Target, a MoaF-like domain-containing protein from Conidiobolus coronatus: MKYFLTILFATIFGLSTTVSARLTTNPLIGKTLKFSYPKEGYEYISKYLNETHLEWKILKTPDNQPVRTGTEAYTFRKIAKNIYFISWSEANGTDVIHIIDMNESKIFAHITFKDEQNPDGRRKKLNREGFVIDQT
Starting binder, a nanobody (VHH) of 116 residues: QVQLVESGGGLVQPGGRLRLSCAASGFTFSRALMQWYRQSPGTERELVAAIAGGSGYADYGDSVKGRFTISRDNAKTTVYLEMNSLKPEDTATYYCSAAIDAKEYWGRGTQVTVSS

Co-folded model of the target and the binder:
Amino acid sequence: MKYFLTILFATIFGLSTTVSARLTTNPLIGKTLKFSYPKEGYEYISKYLNETHLEWKILKTPDNQPVRTGTEAYTFRKIAKNIYFISWSEANGTDVIHIIDMNESKIFAHITFKDEQNPDGRRKKLNREGFVIDQT
Amino acid sequence: QVQLVESGGGLVQPGGRLRLSCAASGFTFSRALMQWYRQSPGTERELVAAIAGGSGYADYGDSVKGRFTISRDNAKTTVYLEMNSLKPEDTATYYCSAAIDAKEYWGRGTQVTVSS
Repeated sequence: MKYFLTILFATIFGLSTTVSARLTTNPLIGKTLKFSYPKEGYEYISKYLNETHLEWKILKTPDNQPVRTGTEAYTFRKIAKNIYFISWSEANGTDVIHIIDMNESKIFAHITFKDEQNPDGRRKKLNREGFVIDQT
Repeated sequence: QVQLVESGGGLVQPGGRLRLSCAASGFTFSRALMQWYRQSPGTERELVAAIAGGSGYADYGDSVKGRFTISRDNAKTTVYLEMNSLKPEDTATYYCSAAIDAKEYWGRGTQVTVSS
């Protein structure tokens, strides 16, 4: 869904300026992005279905795990020009944060999950750096 | 118009070395993600190495880590793959790829054959 925000501006000593700014919608909507982490041997895609939901599918894992897919409610924020913050929580208790830099075709992922050996303690975490390709 | 032209492939003995080059034009090279892929007949393309434009961050597929080095020369708009300790399993067509704002472009490939 698109919306338009007009920003009206302060007047200084009888001088009035008006600047209209248009908030863009989430520019990832409708895109299919492939993420690759060569060091970890891990690849997956995300499809940004609309303002609220994405779909993901694992393409490759380092230990030949079964292919998995999911649909998640995500939070989106533009943090700089062509740099986006994406986060979601999965039903299995995994939490994911992506920083996607389309300028350099890079992704940083922060992932946390339950430590099965110590479930009442600190969560396990992974930090991954990788690459992003727009496959739309 | 984006152009990527690979060179430096050839026939080499096991344990040998090669240096691949990819001359690039038609885009802002210094911002682009540059990548090397390879493909053997009957297999899917495999990401071999990648190097980011701005930061120069490089990463490698597990099968080549420690043997191959990716580098770039922004002044010459060229990306390189230095291949050492070559094995018969490295035999493939090697493709240069550029990603500009995450959009991917491909070269035609260069053949590397490792055989005794």

Residues are numbered sequentially along each chain as shown, so the binder's numbers are not those of a standard antibody scheme. The structures and the binding outcomes described here all came out of computation; none was measured at the bench.

The site on the target is built mainly from strands. Its center is nonpolar, with F131, V132 and I133 in a row, and charged residues surround it: K39 and E40 on one side, K106 and E129 nearby, and D134 next to I133. A loop, M102 to E104, leads into S105. In the starting model, the binder's L33 (CDR1) lay against target S105 and F131, and its framework residue L47 covered P38. From CDR2, A50 met F131, Y57 rested on E129 and F131, and D59 touched P38, K39 and F131 while its side chain hydrogen-bonded to the backbone of K39. From CDR3, A102 sat against M102 and I133 and its backbone hydrogen-bonded to S105 and to the backbone of D134, while E104 lay against I133. Each trial below made one substitution in the best design so far, called the baseline.

Trial 1 was D101N, in CDR3. Computationally, the binder carrying D101N bound favorably compared with the baseline, and it became the new baseline. D101 had made only light contact with target M102, N103 and S105, and N101 touched the same three residues just as lightly. The substitution removed a negative charge and kept a polar side chain of similar size. The contacts, being unchanged, do not explain the gain.

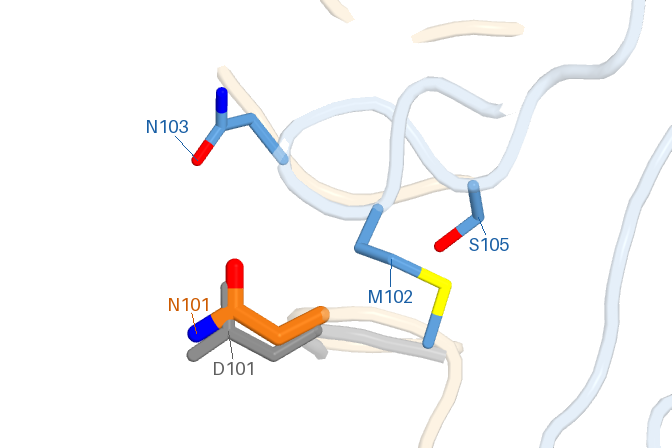
Close-up of D101N, with the old side chain in gray, the new one in orange, and target residues M102, N103 and S105 in blue. In every panel, a dashed line is a polar contact in that particular model; the text follows the consensus of the predictions, so the two can differ.

Trial 2 was Y57N, in CDR2. As a result of Y57N, predicted affinity toward the target was lost, and by a large margin, so the baseline stayed as it was. Y57 had rested on E129 and F131 of the target; N57 kept no steady contact with either. Nearby, the binder's D59 gave up its hydrogen bond to the backbone of K39 and formed a salt bridge with K39 instead, and it no longer sat close to the like-charged E40. Asparagine is smaller and has no ring, so lost packing may have contributed, though the contacts do not fully account for so large a drop.

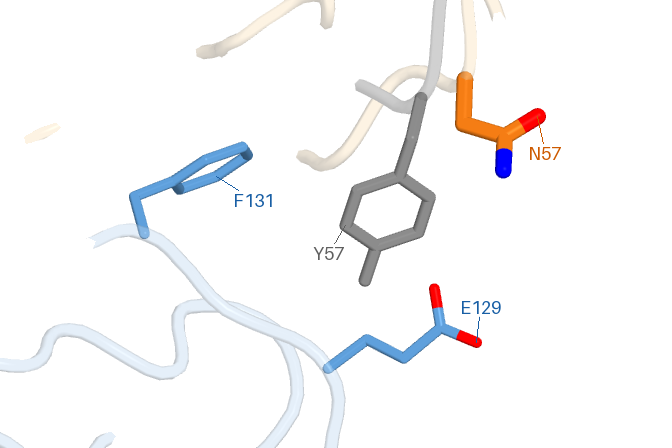
Close-up of Y57N, with target residues E129 and F131.

Trial 3 was S55G, in the CDR2 loop. Judged against the baseline, S55G conferred far weaker predicted binding to the target, and it was not carried forward. S55 had only brushed target K106, so little direct contact was at stake. With glycine in its place, the model did not settle on a trustworthy placement of the binder, and new contacts cannot be read from it. Glycine gives a backbone more freedom, which may have loosened the loop, but this remains a guess.

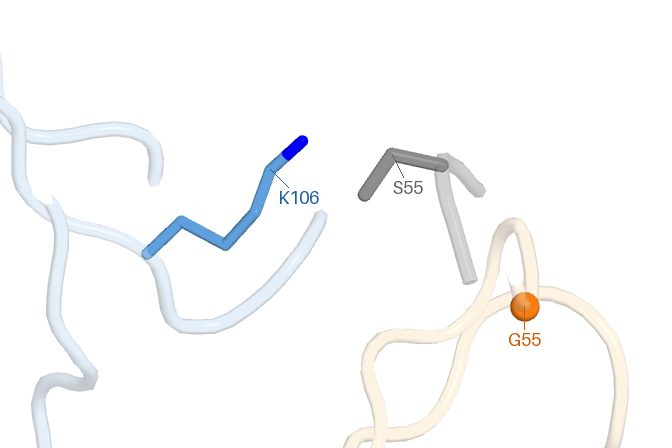
Close-up of S55G, the variant laid onto the earlier design's pose, with target residue K106.

Trial 4 was E104Q, in CDR3. Swapping in E104Q made the binder a stronger one, as modelled, and this version became the baseline, now carrying D101N/E104Q. Both E104 and Q104 lay against target I133, so the contact itself survived. What changed was the charge: glutamine is nearly the same size as glutamate but neutral. A likely reason for the gain is that a neutral side chain is easier to bury against a nonpolar isoleucine.

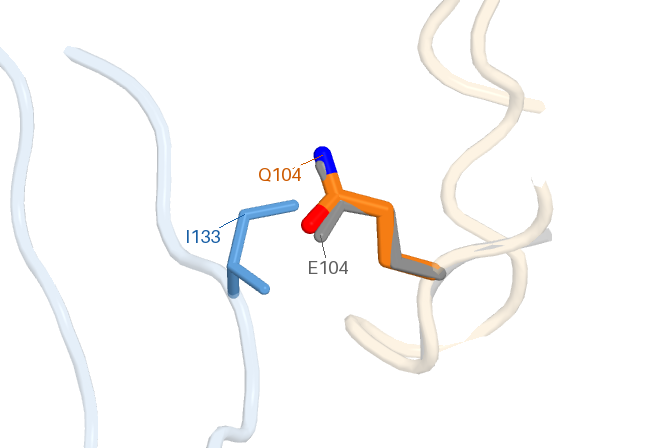
Close-up of E104Q, with target residue I133.

Trial 5 was A102Y, also in CDR3. Tagged A102Y, the binder was predicted to bind the target far less readily, and the baseline was kept. In that baseline, A102 lay against M102, V132, I133 and D134 of the target, and its backbone hydrogen-bonded to S105 and to the backbone of D134. With tyrosine there, no dependable arrangement of the complex emerged. Alanine is small enough for the two chains to come close together, and a bulky ring probably could not be accommodated at that spot.

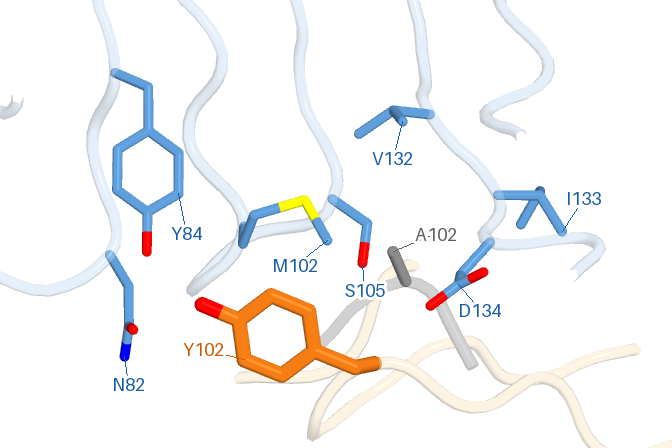
Close-up of A102Y, the variant laid onto the earlier design's pose, with target residues N82, Y84, M102, S105, V132, I133 and D134.

Trial 6 was S55R, in CDR2. Computationally, the binder carrying S55R bound unfavorably compared with the baseline, and the substitution was dropped. S55 had made slight contact with target E104 and K106. R55 instead placed its positive charge close to that of K106. Repulsion between the two like charges is a reasonable explanation for the loss.

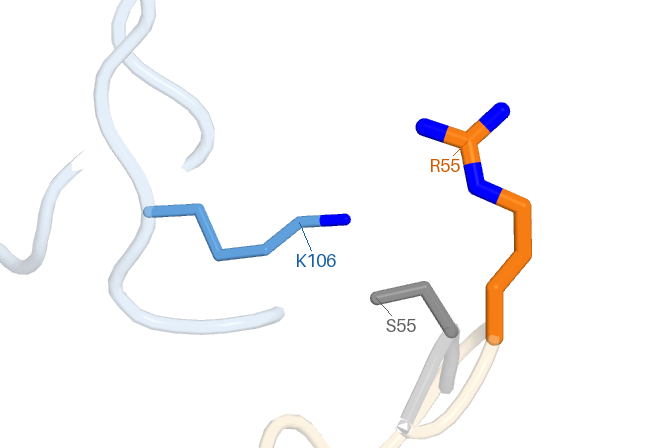
Close-up of S55R, with target residue K106.

Trial 7 was Y57K, in CDR2. As a result of Y57K, predicted affinity toward the target was neither gained nor lost, and the baseline did not change. The tyrosine's packing on E129 and F131 shrank to a light touch on E129. D59 of the binder lost its hydrogen bond to the backbone of K39 and its packing on K39 and F131, while L47 newly reached F131. Lysine's charge is opposite to that of E129, which may have offset some of what was lost. The result also shows that the ring at position 57 could be removed without a predicted penalty.

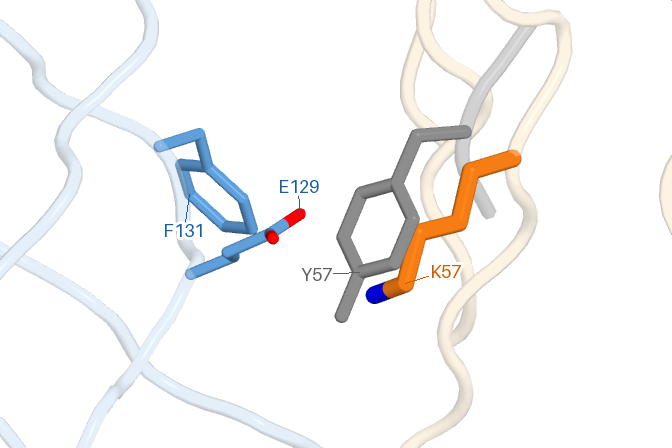
Close-up of Y57K, with target residues E129 and F131.

Trial 8 was Q104Y, at the CDR3 position already changed from glutamate. Judged against the baseline, Q104Y conferred greatly diminished predicted binding to the target, and Q104 was retained. Q104 had lain against I133. The tyrosine version gave no placement that could be relied on, so its contacts are unknown. Tyrosine is larger and more rigid than glutamine, and it may simply have been too big for the space.

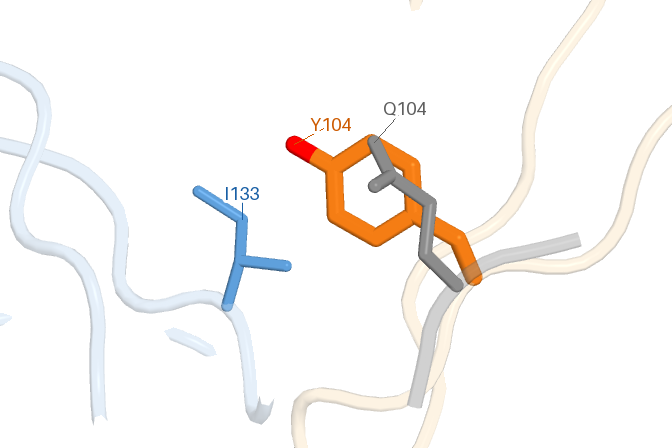
Close-up of Q104Y, with target residue I133.

Trial 9 was A102Q, in CDR3. Swapping in A102Q made the binder a far weaker one by prediction, and the baseline held. This time the contacts could be read. Q102 rested only on target D134; the packing on M102, V132 and I133 was gone, as were the backbone hydrogen bonds to S105 and D134. D59 also lost its hydrogen bond to the backbone of K39. The binder's S55 gained a backbone hydrogen bond to E104, and Y57 came to rest on K106, but these did not make up the difference. The longer side chain probably pushed the CDR3 backbone away from the target.

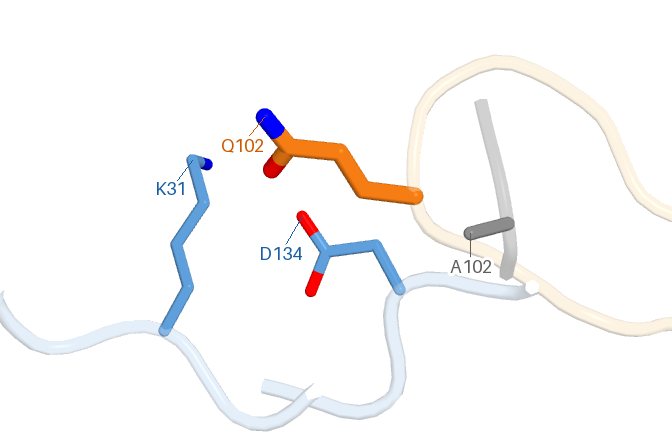
Close-up of A102Q, the old binder laid onto the new pose, with target residues K31 and D134.

Trial 10 was D59E, in CDR2. Tagged D59E, the binder was expected to bind the target less readily, and D59 was kept. E59 still lay against target P38, K39 and F131, but the side chain's hydrogen bond to the backbone of K39 was lost. So was the closeness to the like-charged E40, and A102 no longer touched D134. Glutamate has the same charge and is one carbon longer, so the likely problem is length: the acid group no longer sat where it could make that hydrogen bond.

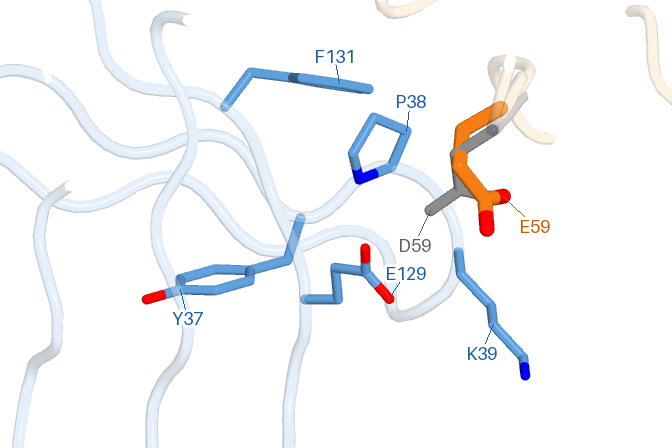
Close-up of D59E, with target residues Y37, P38, K39, E129 and F131.

Trial 11 was L33Y, in CDR1. Computationally, the binder carrying L33Y bound favorably compared with the baseline, and it was carried forward, so the baseline became L33Y/D101N/E104Q. L33 had lain against target S105 and F131; Y33 kept both and added K106 and G130. The binder's Q35 and L47 also came into contact with F131, while Y57 and D59 moved off it and A102 lost its touch on D134. K65 ended up near the like-charged K39. The larger aromatic side chain probably helped by covering more of the target's surface.

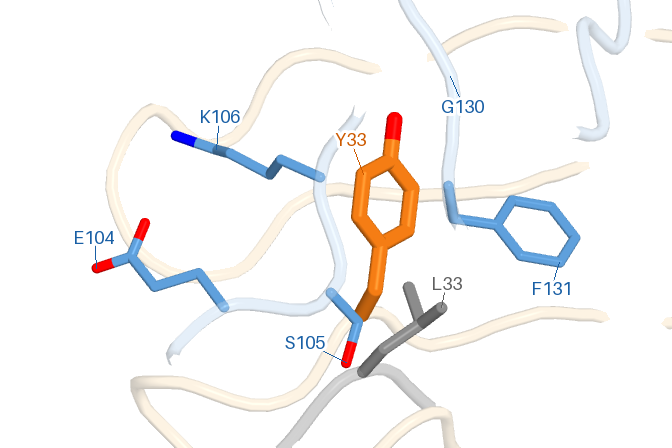
Close-up of L33Y, with target residues E104, S105, K106, G130 and F131.

Trial 12 was Y57E, in CDR2. As a result of Y57E, computed affinity toward the target was neither gained nor lost, and the baseline stayed in place. Y57 now rested on E129 alone, and E57 put a negative charge close to that same acidic residue. K65 no longer sat near K39. Two like charges side by side would be expected to cost something, yet no cost appeared, and the contacts do not say why.

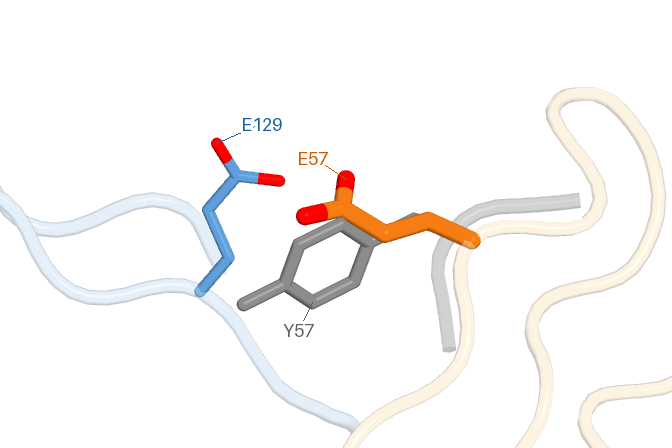
Close-up of Y57E, with target residue E129.

Trial 13 was A99Y, at the start of CDR3. Judged against the baseline, A99Y conferred much poorer predicted binding to the target, and A99 was kept. The backbone of A99 had hydrogen-bonded to target S105. With tyrosine, the model could not place the complex with any confidence. A large side chain probably does not fit where the backbone runs this close to the target.

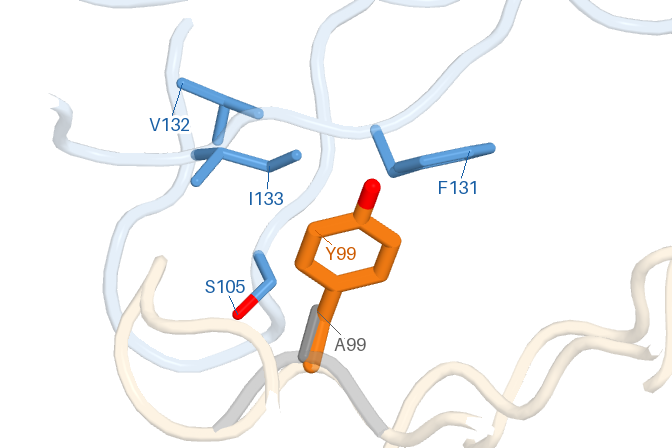
Close-up of A99Y, with target residues S105, F131, V132 and I133.

Trial 14 was A102K, in CDR3. Swapping in A102K made the binder a far weaker one in the model, and the baseline was unchanged. A102 had been resting on M102, V132 and I133, with its backbone hydrogen bonds to S105 and D134 in place. The lysine version yielded no pose worth interpreting. D134 might have seemed a partner for a positive charge, but lysine is long, and its size probably mattered more.

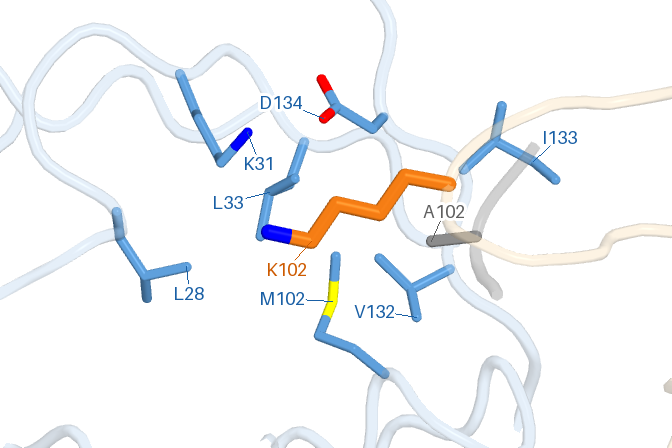
Close-up of A102K, the variant laid onto the earlier design's pose, with target residues L28, K31, L33, M102, V132, I133 and D134.

Trial 15 was I100V, in CDR3. Tagged I100V, the binder was predicted to bind the target as before, and I100 was left in the baseline. Both side chains touched target S105 only lightly. Valine is one carbon smaller than isoleucine and equally nonpolar, so a small trim at a position with so little contact would be expected to matter little.

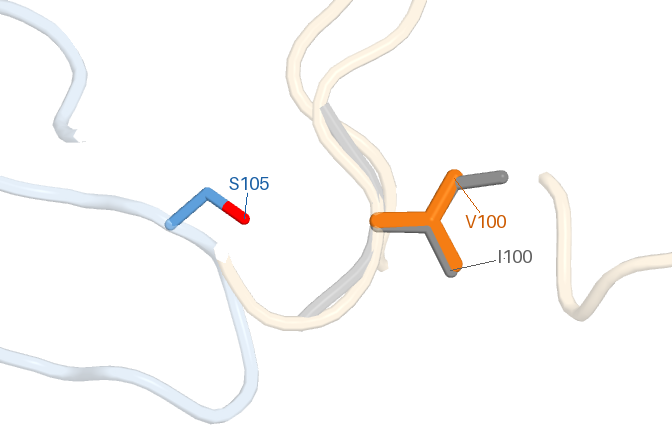
Close-up of I100V, with target residue S105.

Trial 16 was S55P, in CDR2. Computationally, the binder carrying S55P bound comparably to the baseline, and it was not carried forward. S55 had lightly touched K106 and E129 of the target; P55 kept only the touch on K106. Elsewhere, Y57 gained a hydrogen bond to E129, and the side chain of N101 gained one to the backbone of N103, while K65 moved away from K39. These gains brought no predicted improvement, and the contacts do not show why.

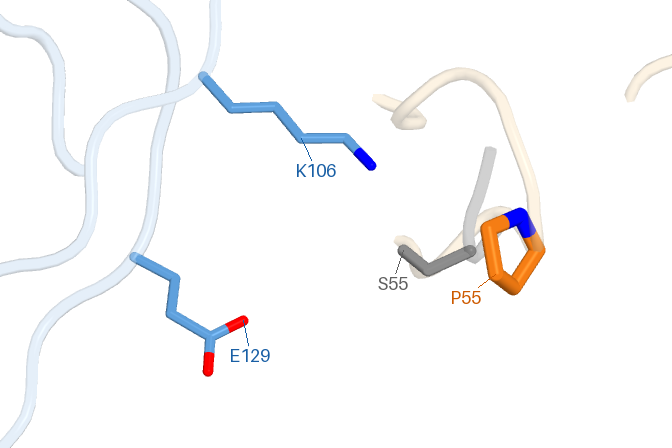
Close-up of S55P, with target residues K106 and E129.

The best design overall was therefore the baseline set in trial 11, carrying L33Y/D101N/E104Q. It was predicted to bind far better than the starting binder, and its modelled interface was a confident one.

Final binder: QVQLVESGGGLVQPGGRLRLSCAASGFTFSRAYMQWYRQSPGTERELVAAIAGGSGYADYGDSVKGRFTISRDNAKTTVYLEMNSLKPEDTATYYCSAAINAKQYWGRGTQVTVSS

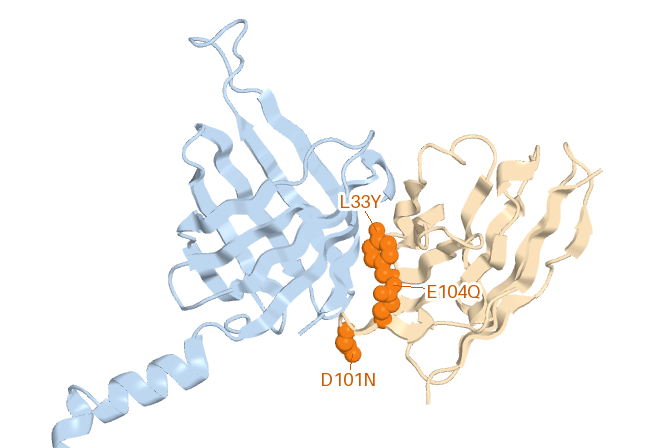
The whole final complex, with the target in pale blue, the binder in pale orange, and the side chains that differ from the start shown as orange spheres.

Taken together, the predictions favor a binder that covers the nonpolar center of this target and keeps CDR3 close to it. At position 33, a large aromatic side chain was favored over leucine, as it spans S105, K106, G130 and F131. L47 and A50 add nonpolar contact with P38 and F131, though neither was varied. Position 102 should stay small: tyrosine, glutamine and lysine all cost a great deal there, and alanine lets the backbone bond to S105 and D134. Position 99, beside S105, also appears to need a small residue, on the evidence of one tyrosine. Position 104, against I133, favored neutral glutamine over glutamate and did not tolerate tyrosine. At 101, asparagine was favored over aspartate, for reasons the contacts leave open.

In CDR2, position 59 favored aspartate, whose shorter side chain can hydrogen-bond to the backbone of K39. Position 55 is best kept free of positive charge near K106, and glycine was poor there, while serine and proline did equally well. Position 57 is harder to read: lysine and glutamate matched tyrosine but asparagine was far worse, so neither an aromatic ring nor a particular charge seems essential. The main things to avoid are bulk where CDR3 runs close to the target, and a positive charge facing K106.